Designing an antibody against a bacterial nucleotidyl transferase domain

The target was a bacterial protein containing a polymerase nucleotidyl transferase domain. Its site combined helices, strands and loops, with hydrophobic side chains lying among charged ones.

Target sequence: MKITKDKNLKIFIDQLRKHFGRNLKKIILFGSRARGDYTDDSDYDFILIFDEVTPQIKNKLDGLCLEMLLEHEMVISDFALTEEDLERKRYEPFIMNAKREGVLL

Starting antibody Fv, heavy and light chains: VH: QVQLVQSGAEVKKPGASVKVSCKASGYKYSDFRLHWVRQAPGQGLEWIGEFFLFLDRPNYNEKFKSKATMTVDTSTNTAYMELSSLRSEDTAVYYCASNDSSHYYASFAYWGQGTLVTVSS VL: DIQMTQSPSSLSASVGDRVTITCSASSSVLYFYWYQQKPGKAPKLLIYDTSNLQSGVPSRFSGSGSGTDYTFTISSLQPEDIATYYCQQYLLYNPTFGQGTKVEIK

Predicted starting complex, target first:
């Protein structure tokens, strides 16, 4: 269970919940980190589902991702979406990948 | 407030199948997240699996992958679990359980009343 | 799967006693929960994410821990606290429960 021993993953998830509270509805990890075929250099790919996605939310999220890179060398690739966005984009490759292999946190 | 109401008790012979239902109310469609947990008489709790409605796929405990089939009917807000090839050791109370969207995943804040499935010859 | 070992498996204590239950995980976990189950009833969530009380849960219940070792405490046992208590972890793949601790009044 390589992914579950990752302190950086827990730090990021805890910070997401701290900063966004109930506005953050779902956290979906996908890509190689969810499949288990990652390397040390692999990104962490997330879809983050919010009630709404505002410039303030995007700015906070960008700041958090930068902090994770600088302090923990954790490279995060994130998609901040609403549920409406997710439905609208349901046939995009990254959404289809997340549906097939995603893990909810 | 979320309520989970399960189907009634069942008595089955070895080799038969059973389908247990769990109807949710007080849930928004997009927040529908139901898990199944069983408890054999005098025993502890055992997670069986779930259907990821949001991701449109099942997620089974490996132990139950060939035993359980989970589906959801979104028009009635009802989850189903079918157990196949029943054996006497499948005798248990089967619960559906859920967390709300504001809490951590798999923090089972809401539980159905349980469905006793008895398998006897 | 992460194995959860609860200790003790049963205990008997007097009203007003402090009761402590421990739970060990076979490896580090992300999230940790405690449940109460009375005979013939579904489990009830008491504590989520290690130490947070669920709404409506009396303050005599508490939780603590980190990594692999977690503790649940009833500061002053009440007659209505007779039940079996379960720990539960969540990892990315599937949750697992401890085997339970039966608490009785002397």
């Amino acid at each position: 269970m390589k992914i579950t021993k990752d302190k950086n993953l827990k730090i990021f998830i805890d910070q997401l919940r701290k900063h966004f509270g109930r506005n953050l509805k779902k956290i979906i990890l996908f890509g190689s980190r969810a499949r288990g075929d990652y390397t040390d250099d692999s990104d962490y790919d997330f879809i983050l589902i919010f009630d709404e996605v505002t410039p303030q939310i995007k700015n906070k999220l960008d700041g958090l991702c930068l902090e994770m890179l600088l302090e923990h060398e954790m490279v995060i690739s994130d998609f901040a979406l609403t549920e409406e966005d997710l439905e609208r984009k349901r046939y995009e490759p990254f959404i289809m990948n997340a549906k097939r292999e995603g893990v909810l946190l | 407030q979320v309520q989970l109401v399960q189907s009634g008790a069942e008595v089955k012979k070895p080799g038969a199948s059973v389908k247990v239902s769990c109807k949710a109310s007080g849930y928004k469609y997009s927040d529908f997240r139901l898990h199944w947990v069983r408890q054999a008489p005098g025993q502890g709790l055992e997670w069986i699996g779930e259907f990821f409605l949001f991701l449109d796929r099942p997620n089974y405990n490996e132990k139950f992958k060939s035993k359980a089939t989970m589906t959801v009917d979104t028009s009635t807000n009802t989850a189903y679990m079918e157990l196949s090839s029943l054996r006497s050791e499948d005798t248990a109370v089967y619960y559906c359980a859920s967390n709300d969207s504001s809490h951590y995943y798999a923090s089972f804040a809401y539980w159905g009343q349980g469905t006793l499935v008895t398998v006897s010859s | 799967d992460i194995q959860m070992t609860q200790s003790p498996s049963s205990l008997s204590a007097s009203v007003g006693d402090r009761v402590t239950i421990t739970c060990s995980a076979s490896s580090s976990v992300l999230y940790f929960y405690w449940y109460q189950q009375k005979p013939g009833k579904a489990p009830k969530l008491l504590i989520y994410d290690t130490s947070n009380l669920q709404s409506g849960v009396p303050s005599r219940f508490s939780g603590s821990g980190s990594g692999t070792d977690y503790t649940f405490t009833i500061s002053s046992l009440q007659p209505e606290d007779i039940a079996t208590y379960y720990c539960q972890q969540y990892l990315l793949y599937n949750p697992t429960f401890g085997q339970g601790t039966k608490v009785e009044i002397k």

Numbering runs sequentially along each chain. Structures and outcomes alike came from computation, with no assay behind them. Each trial was compared with the baseline, the best design up to that point.

Trial 1. Light Leu30, in CDR-L1, lay against target Lys10 and was mutated to Thr. The verdict was a large predicted loss. No reliable pose emerged. Threonine, shorter and more polar, probably covered the lysine's hydrocarbon stem poorly.

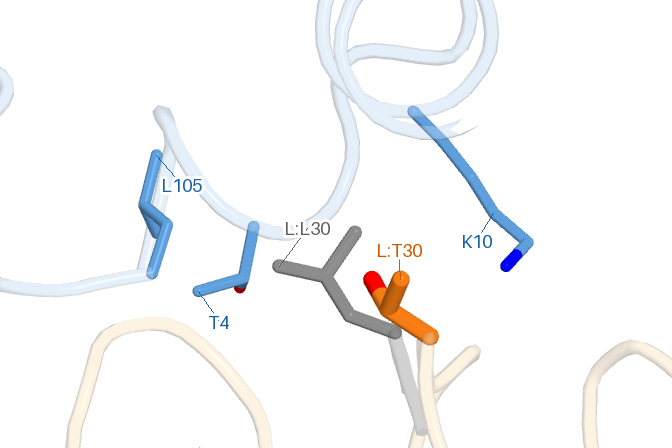
Light Leu30 to Thr near target Lys10, with the old side chain gray, the new one orange and target residues blue. Dashes in these pictures mark polar contacts in a single prediction; only those that persist from model to model count as bonds in the text.

Trial 2. Light Leu92, in CDR-L3, nestled against target Leu9, Leu29 and Leu105. Through its mutation to Gln, predicted affinity fell sharply. The model could not place the antibody confidently, plausibly because an amide among leucines gives up water without finding hydrogen-bond partners.

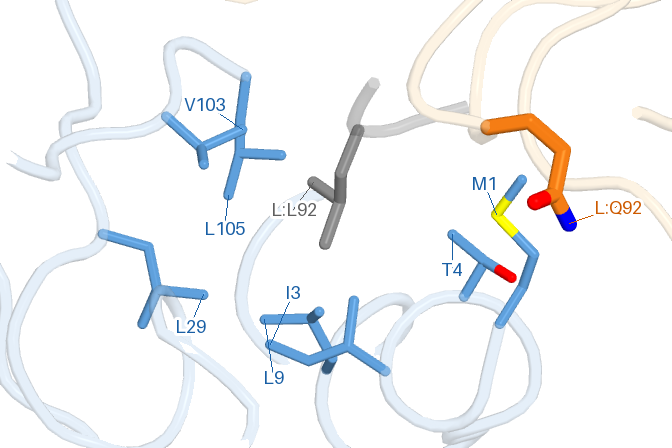
Light Leu92 to Gln near target Leu9, Leu29 and Leu105.

Trial 3. Heavy Leu55 to Asp, Arg57 to Gln and Tyr104 to Arg came together. In CDR-H2, Leu55 had touched target Lys99, Gly102 and Leu104, while Arg57 hydrogen-bonded to the backbone of target Lys99, Arg100 and Gly102. Tyr104, in CDR-H3, had rested on target Arg17. This binder was predicted to be far weaker than the baseline and had no dependable pose. Repulsion from target Arg17 was one possibility, but no mutation could be singled out.

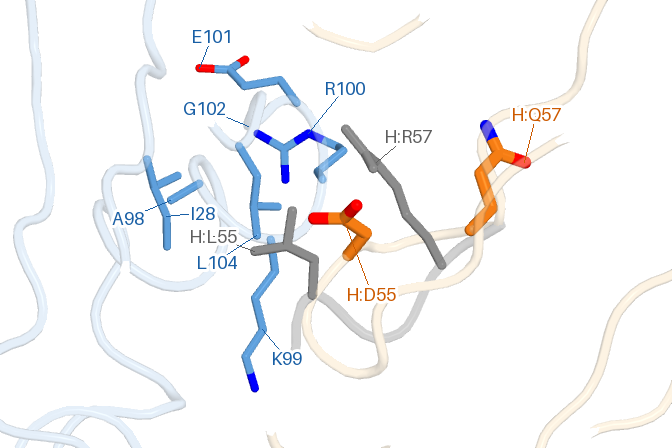
Heavy Leu55 to Asp and Arg57 to Gln near target Lys99, Arg100, Gly102 and Leu104.

Trial 4. Heavy Phe52 to Leu replaced a CDR-H2 ring touching target Leu104, and light Tyr93 to Phe altered a residue without steady contact. Basically, the pair pushed predicted binding downward. The pose was uncertain. Lost aromatic packing seemed the likelier cause, though neither mutation was tested alone.

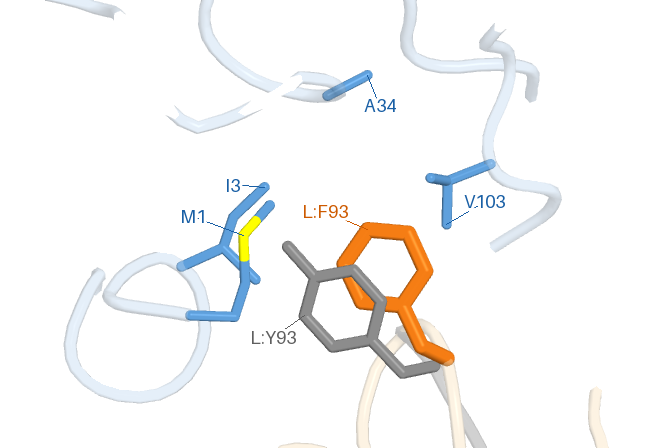
Light Tyr93 to Phe near target Met1, Ile3, Ala34 and Val103.

Trial 5. Heavy Ser102 to Tyr and Ala106 to Leu changed CDR-H3 residues lacking steady contacts, while light Leu92 to Ile changed the residue facing target Leu9, Leu29 and Leu105. Swapping these in left a stronger predicted binder, which became the baseline. The pose shifted. Tyr102 hydrogen-bonded to target Arg22, Leu106 reached target Leu105, and Ile92 added target Met1, Ile3 and Val103. Heavy Arg33 gained a hydrogen bond to the backbone of target Leu104, and light Tyr31 one to target Asp14. Broader hydrophobic packing and the new bonds probably shared the credit.

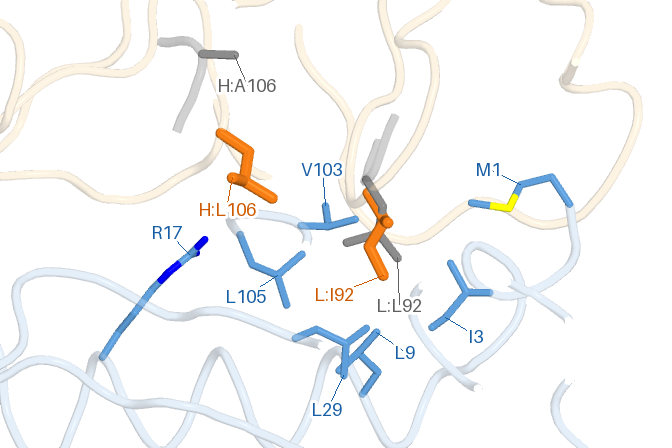
Light Leu92 to Ile and heavy Ala106 to Leu near target Leu9, Leu29, Val103 and Leu105.

Trial 6. Light Ile92, in the hydrophobic patch around target Leu9, Leu29 and Leu105, was mutated to Lys. The short version was that binding was predicted to be much worse. No convincing pose remained. As with glutamine, the patch apparently offered nothing to compensate for burying a polar group.

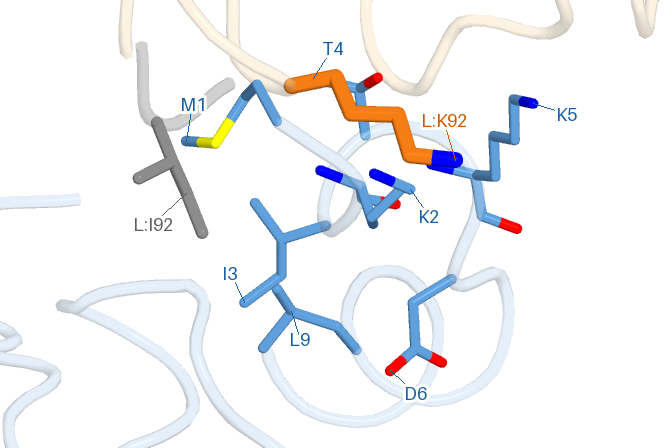
Light Ile92 to Lys near target Ile3, Asp6 and Leu9.

Trial 7. Heavy Leu55 to Ile accompanied light Tyr31 to Phe and Asp49 to Ala. Leu55 had touched target Lys99, Gly102 and Leu104. Tyr31 had leaned on target Lys10 and hydrogen-bonded to target Asp14, while Asp49, in CDR-L2, formed a salt bridge with that lysine despite lying near the like-charged Asp14. The verdict was a large predicted loss, without a trustworthy pose. Removing both the hydroxyl and the carboxylate may have released this stretch of target helix.

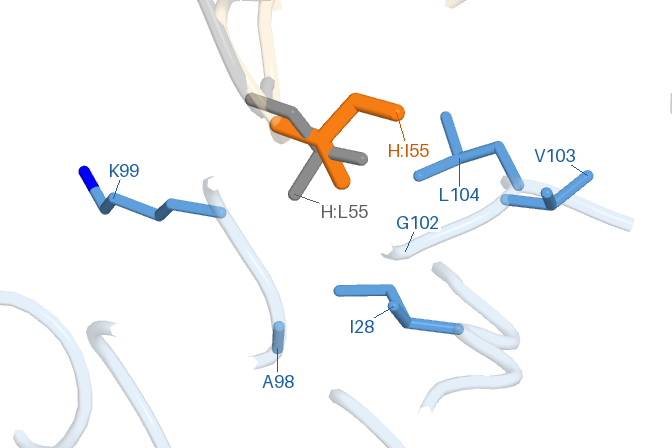
Heavy Leu55 to Ile near target Lys99, Gly102 and Leu104.

Trial 8. Heavy Leu55 to Ala shortened the side chain facing target Lys99, Gly102 and Leu104. Heavy Tyr104 to Asn changed a residue whose backbone hydrogen-bonded to target Arg17. Through these mutations, predicted affinity held about steady, and the baseline stayed. Ala55 retained only target Lys99, and Asn104 made no steady contact. Neither large side chain seemed essential, perhaps because heavy Phe54 compensated by moving onto target Ala98 and Lys99.

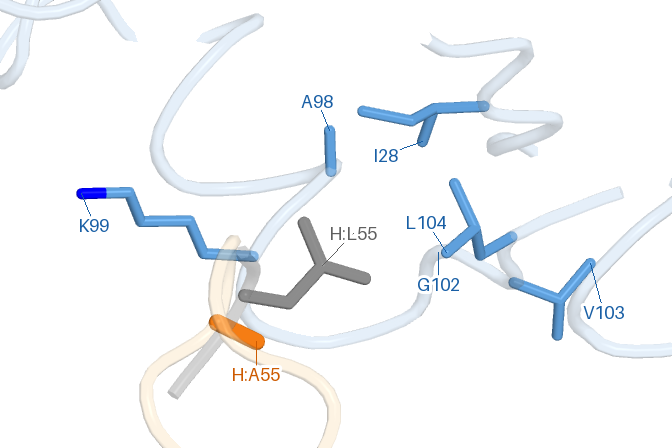
Heavy Leu55 to Ala near target Lys99, Gly102 and Leu104.

Trial 9. Heavy Arg57 to Lys was combined with light Ser28 to Thr and Tyr31 to Phe. Arg57 had bonded to the target backbone at Lys99, Arg100 and Gly102, Ser28 had grazed target Thr4 and Lys5, and Tyr31 had engaged target Lys10 and Asp14. This binder was predicted to be far weaker than the baseline and could not be placed reliably. The missing tyrosine hydroxyl, shared with trial 7, was a suspect but was never isolated.

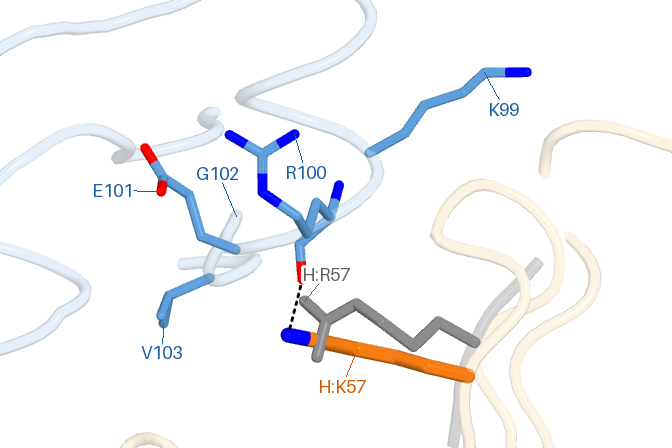
Heavy Arg57 to Lys near target Lys99, Arg100 and Gly102.

Trial 10. Light Leu91 to Asn changed a CDR-L3 residue resting on target Leu9. Basically, it pushed predicted binding upward, and the variant became the baseline. Asn91 made no steady contact, while light Tyr93 moved from target Ile3 to Gly36. The contacts did not explain the gain.

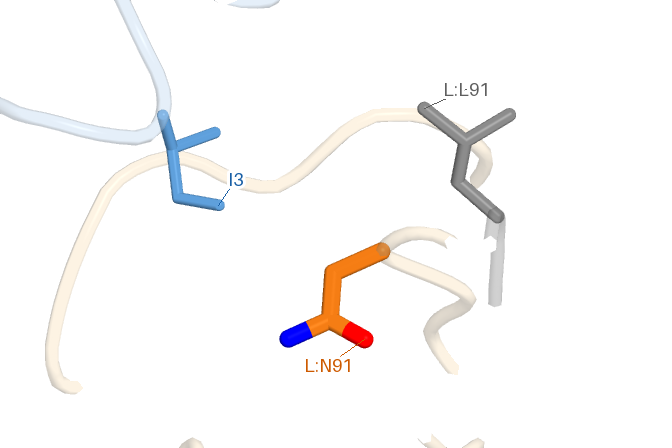
Light Leu91 to Asn near target Ile3.

Trial 11. Heavy Asp31 to Glu and Leu106 to Gln joined light Tyr31 to His. Asp31, in CDR-H1, had only brushed target Lys26, Leu106 then lacked steady contact, and Tyr31 still engaged target Lys10 and Asp14. Swapping these in left a much weaker predicted binder with no reliable pose. Histidine may have been too short to reach target Asp14, or glutamine too polar near target Leu105.

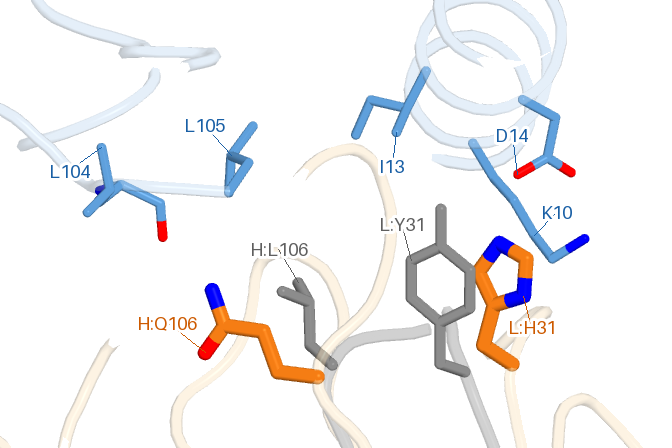
Light Tyr31 to His and heavy Leu106 to Gln near target Lys10, Asp14 and Leu105.

Trial 12. Heavy Pro58 to Leu came with two reversions, heavy Tyr102 to Ser and light Ile92 to Leu. Pro58 had no steady contact, Tyr102 skimmed target Arg17 and Arg22, and Ile92 touched target Leu9 and Leu105. The short version was that binding was predicted to be worse. Leu58 and Ser102 made no steady contacts, while Leu92 kept those partners and added target Val103. Hydrogen bonds from light Tyr31 to target Asp14 and heavy Arg57 to target Lys99 disappeared, suggesting a looser overall fit.

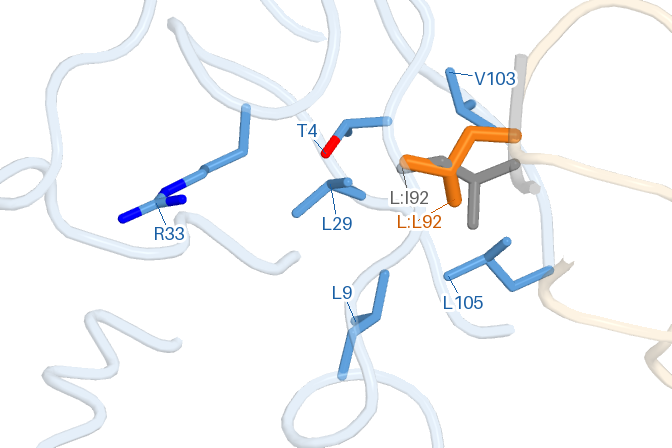
Light Ile92 to Leu near target Leu9, Val103 and Leu105.

Trial 13. Heavy Arg57 to Asp was paired with light Tyr93 to Gly. Arg57 had bonded to the target backbone at Lys99, Arg100 and Gly102, while Tyr93 had bonded to that of target Arg33 and touched target Gly36. The verdict was a predicted gain, and both were carried forward. Neither new residue made steady contact, but the pose shifted. Heavy Phe52 gained target Lys26 and Ile28, while heavy Phe54 traded target Lys26 and Ile49 for Ala98. Shedding bulky side chains may have let these rings settle better.

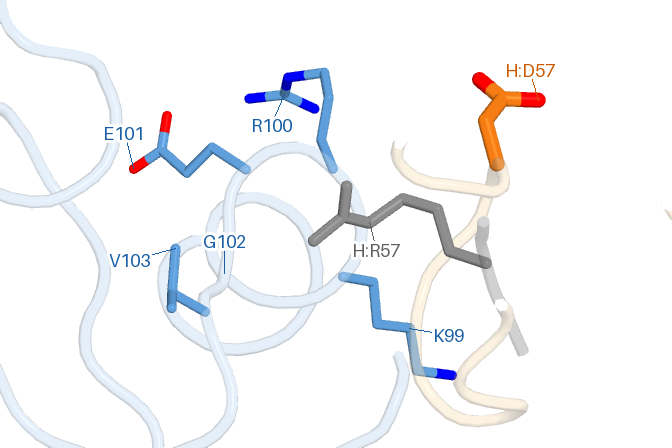
Heavy Arg57 to Asp near target Lys99, Arg100 and Gly102.

Trial 14. Light Leu30 to Met changed a residue touching target Asp6, Leu9 and Lys10, and light Asp49 to Glu lengthened the acid paired with target Lys10. Through these mutations, predicted affinity fell. Met30 kept only Lys10, Glu49 switched its salt bridge to target Arg17, and light Ser28 lost a hydrogen bond to target Asp6. The original shapes probably fitted this helix better.

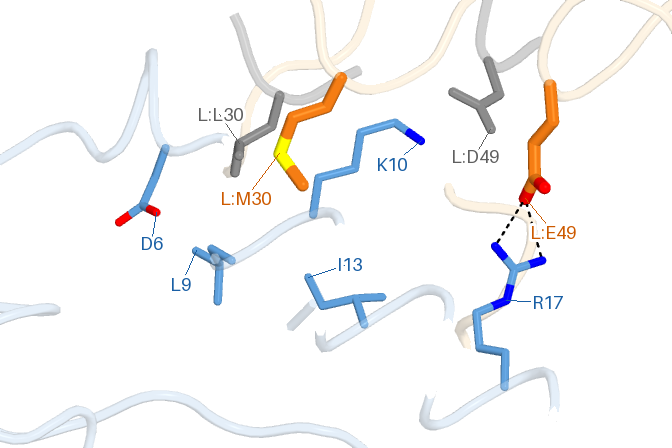
Light Leu30 to Met and Asp49 to Glu near target Asp6, Leu9, Lys10 and Arg17.

Trial 15. Heavy Leu106, again resting on target Leu105, was mutated to Gly. This binder was predicted to be far weaker than the baseline, and its pose was uncertain. Glycine removed the hydrophobic contact and may also have made CDR-H3 too flexible.

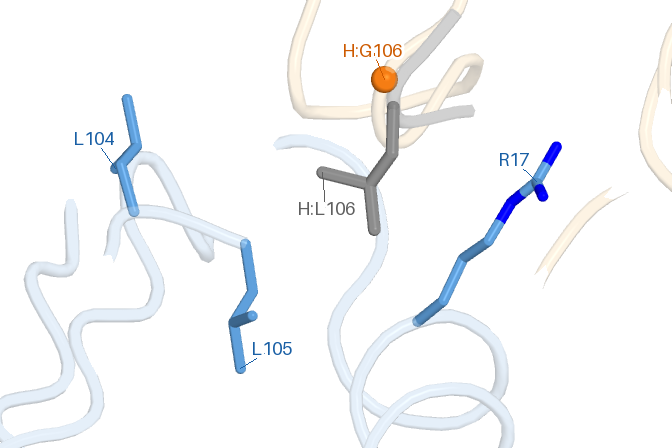
Heavy Leu106 to Gly near target Arg17, Leu104 and Leu105.

The best design came from trial 13. It carried heavy Arg57 to Asp, Ser102 to Tyr and Ala106 to Leu, with light Leu91 to Asn, Leu92 to Ile and Tyr93 to Gly. Its predicted binding was far better than at the start, with moderate confidence in the interface.

Final sequences: VH: QVQLVQSGAEVKKPGASVKVSCKASGYKYSDFRLHWVRQAPGQGLEWIGEFFLFLDDPNYNEKFKSKATMTVDTSTNTAYMELSSLRSEDTAVYYCASNDSYHYYLSFAYWGQGTLVTVSS VL: DIQMTQSPSSLSASVGDRVTITCSASSSVLYFYWYQQKPGKAPKLLIYDTSNLQSGVPSRFSGSGSGTDYTFTISSLQPEDIATYYCQQYNIGNPTFGQGTKVEIK

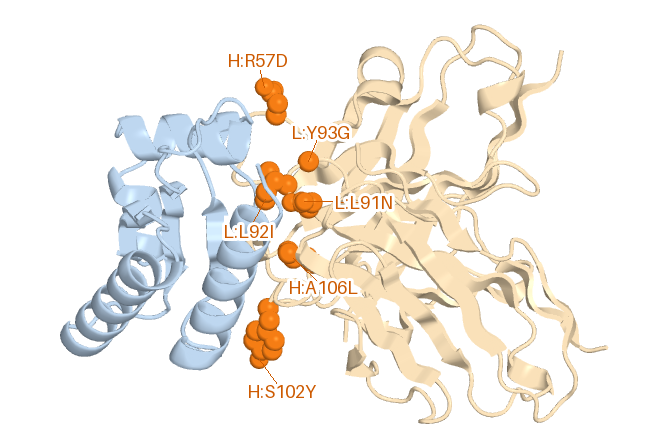
The final complex, with the target pale blue, the binder pale orange and side chains differing from the start as orange spheres.

The predictions favored hydrophobic cover for target Leu9, Leu29, Val103 and Leu105, supplied by light Ile92 with heavy Leu106 helping at Leu105. Aromatic rings at heavy 52 and 54 covered target Ile28 and its surroundings. Along the helix bearing target Asp6, Lys10 and Asp14, the favored light-chain set was Leu30 for packing, Tyr31 for hydrogen bonding and a short acid at 49. Asn91 also hydrogen-bonded to target Asp6 in the final model. Large side chains appeared dispensable at heavy 55, 57 and 104 and light 93, at least in the combinations tried. The clearest things to avoid were polar or charged residues at light 92, threonine at light 30 and glycine at heavy 106. Replacing light Tyr31 also looked risky, though it was never tested alone.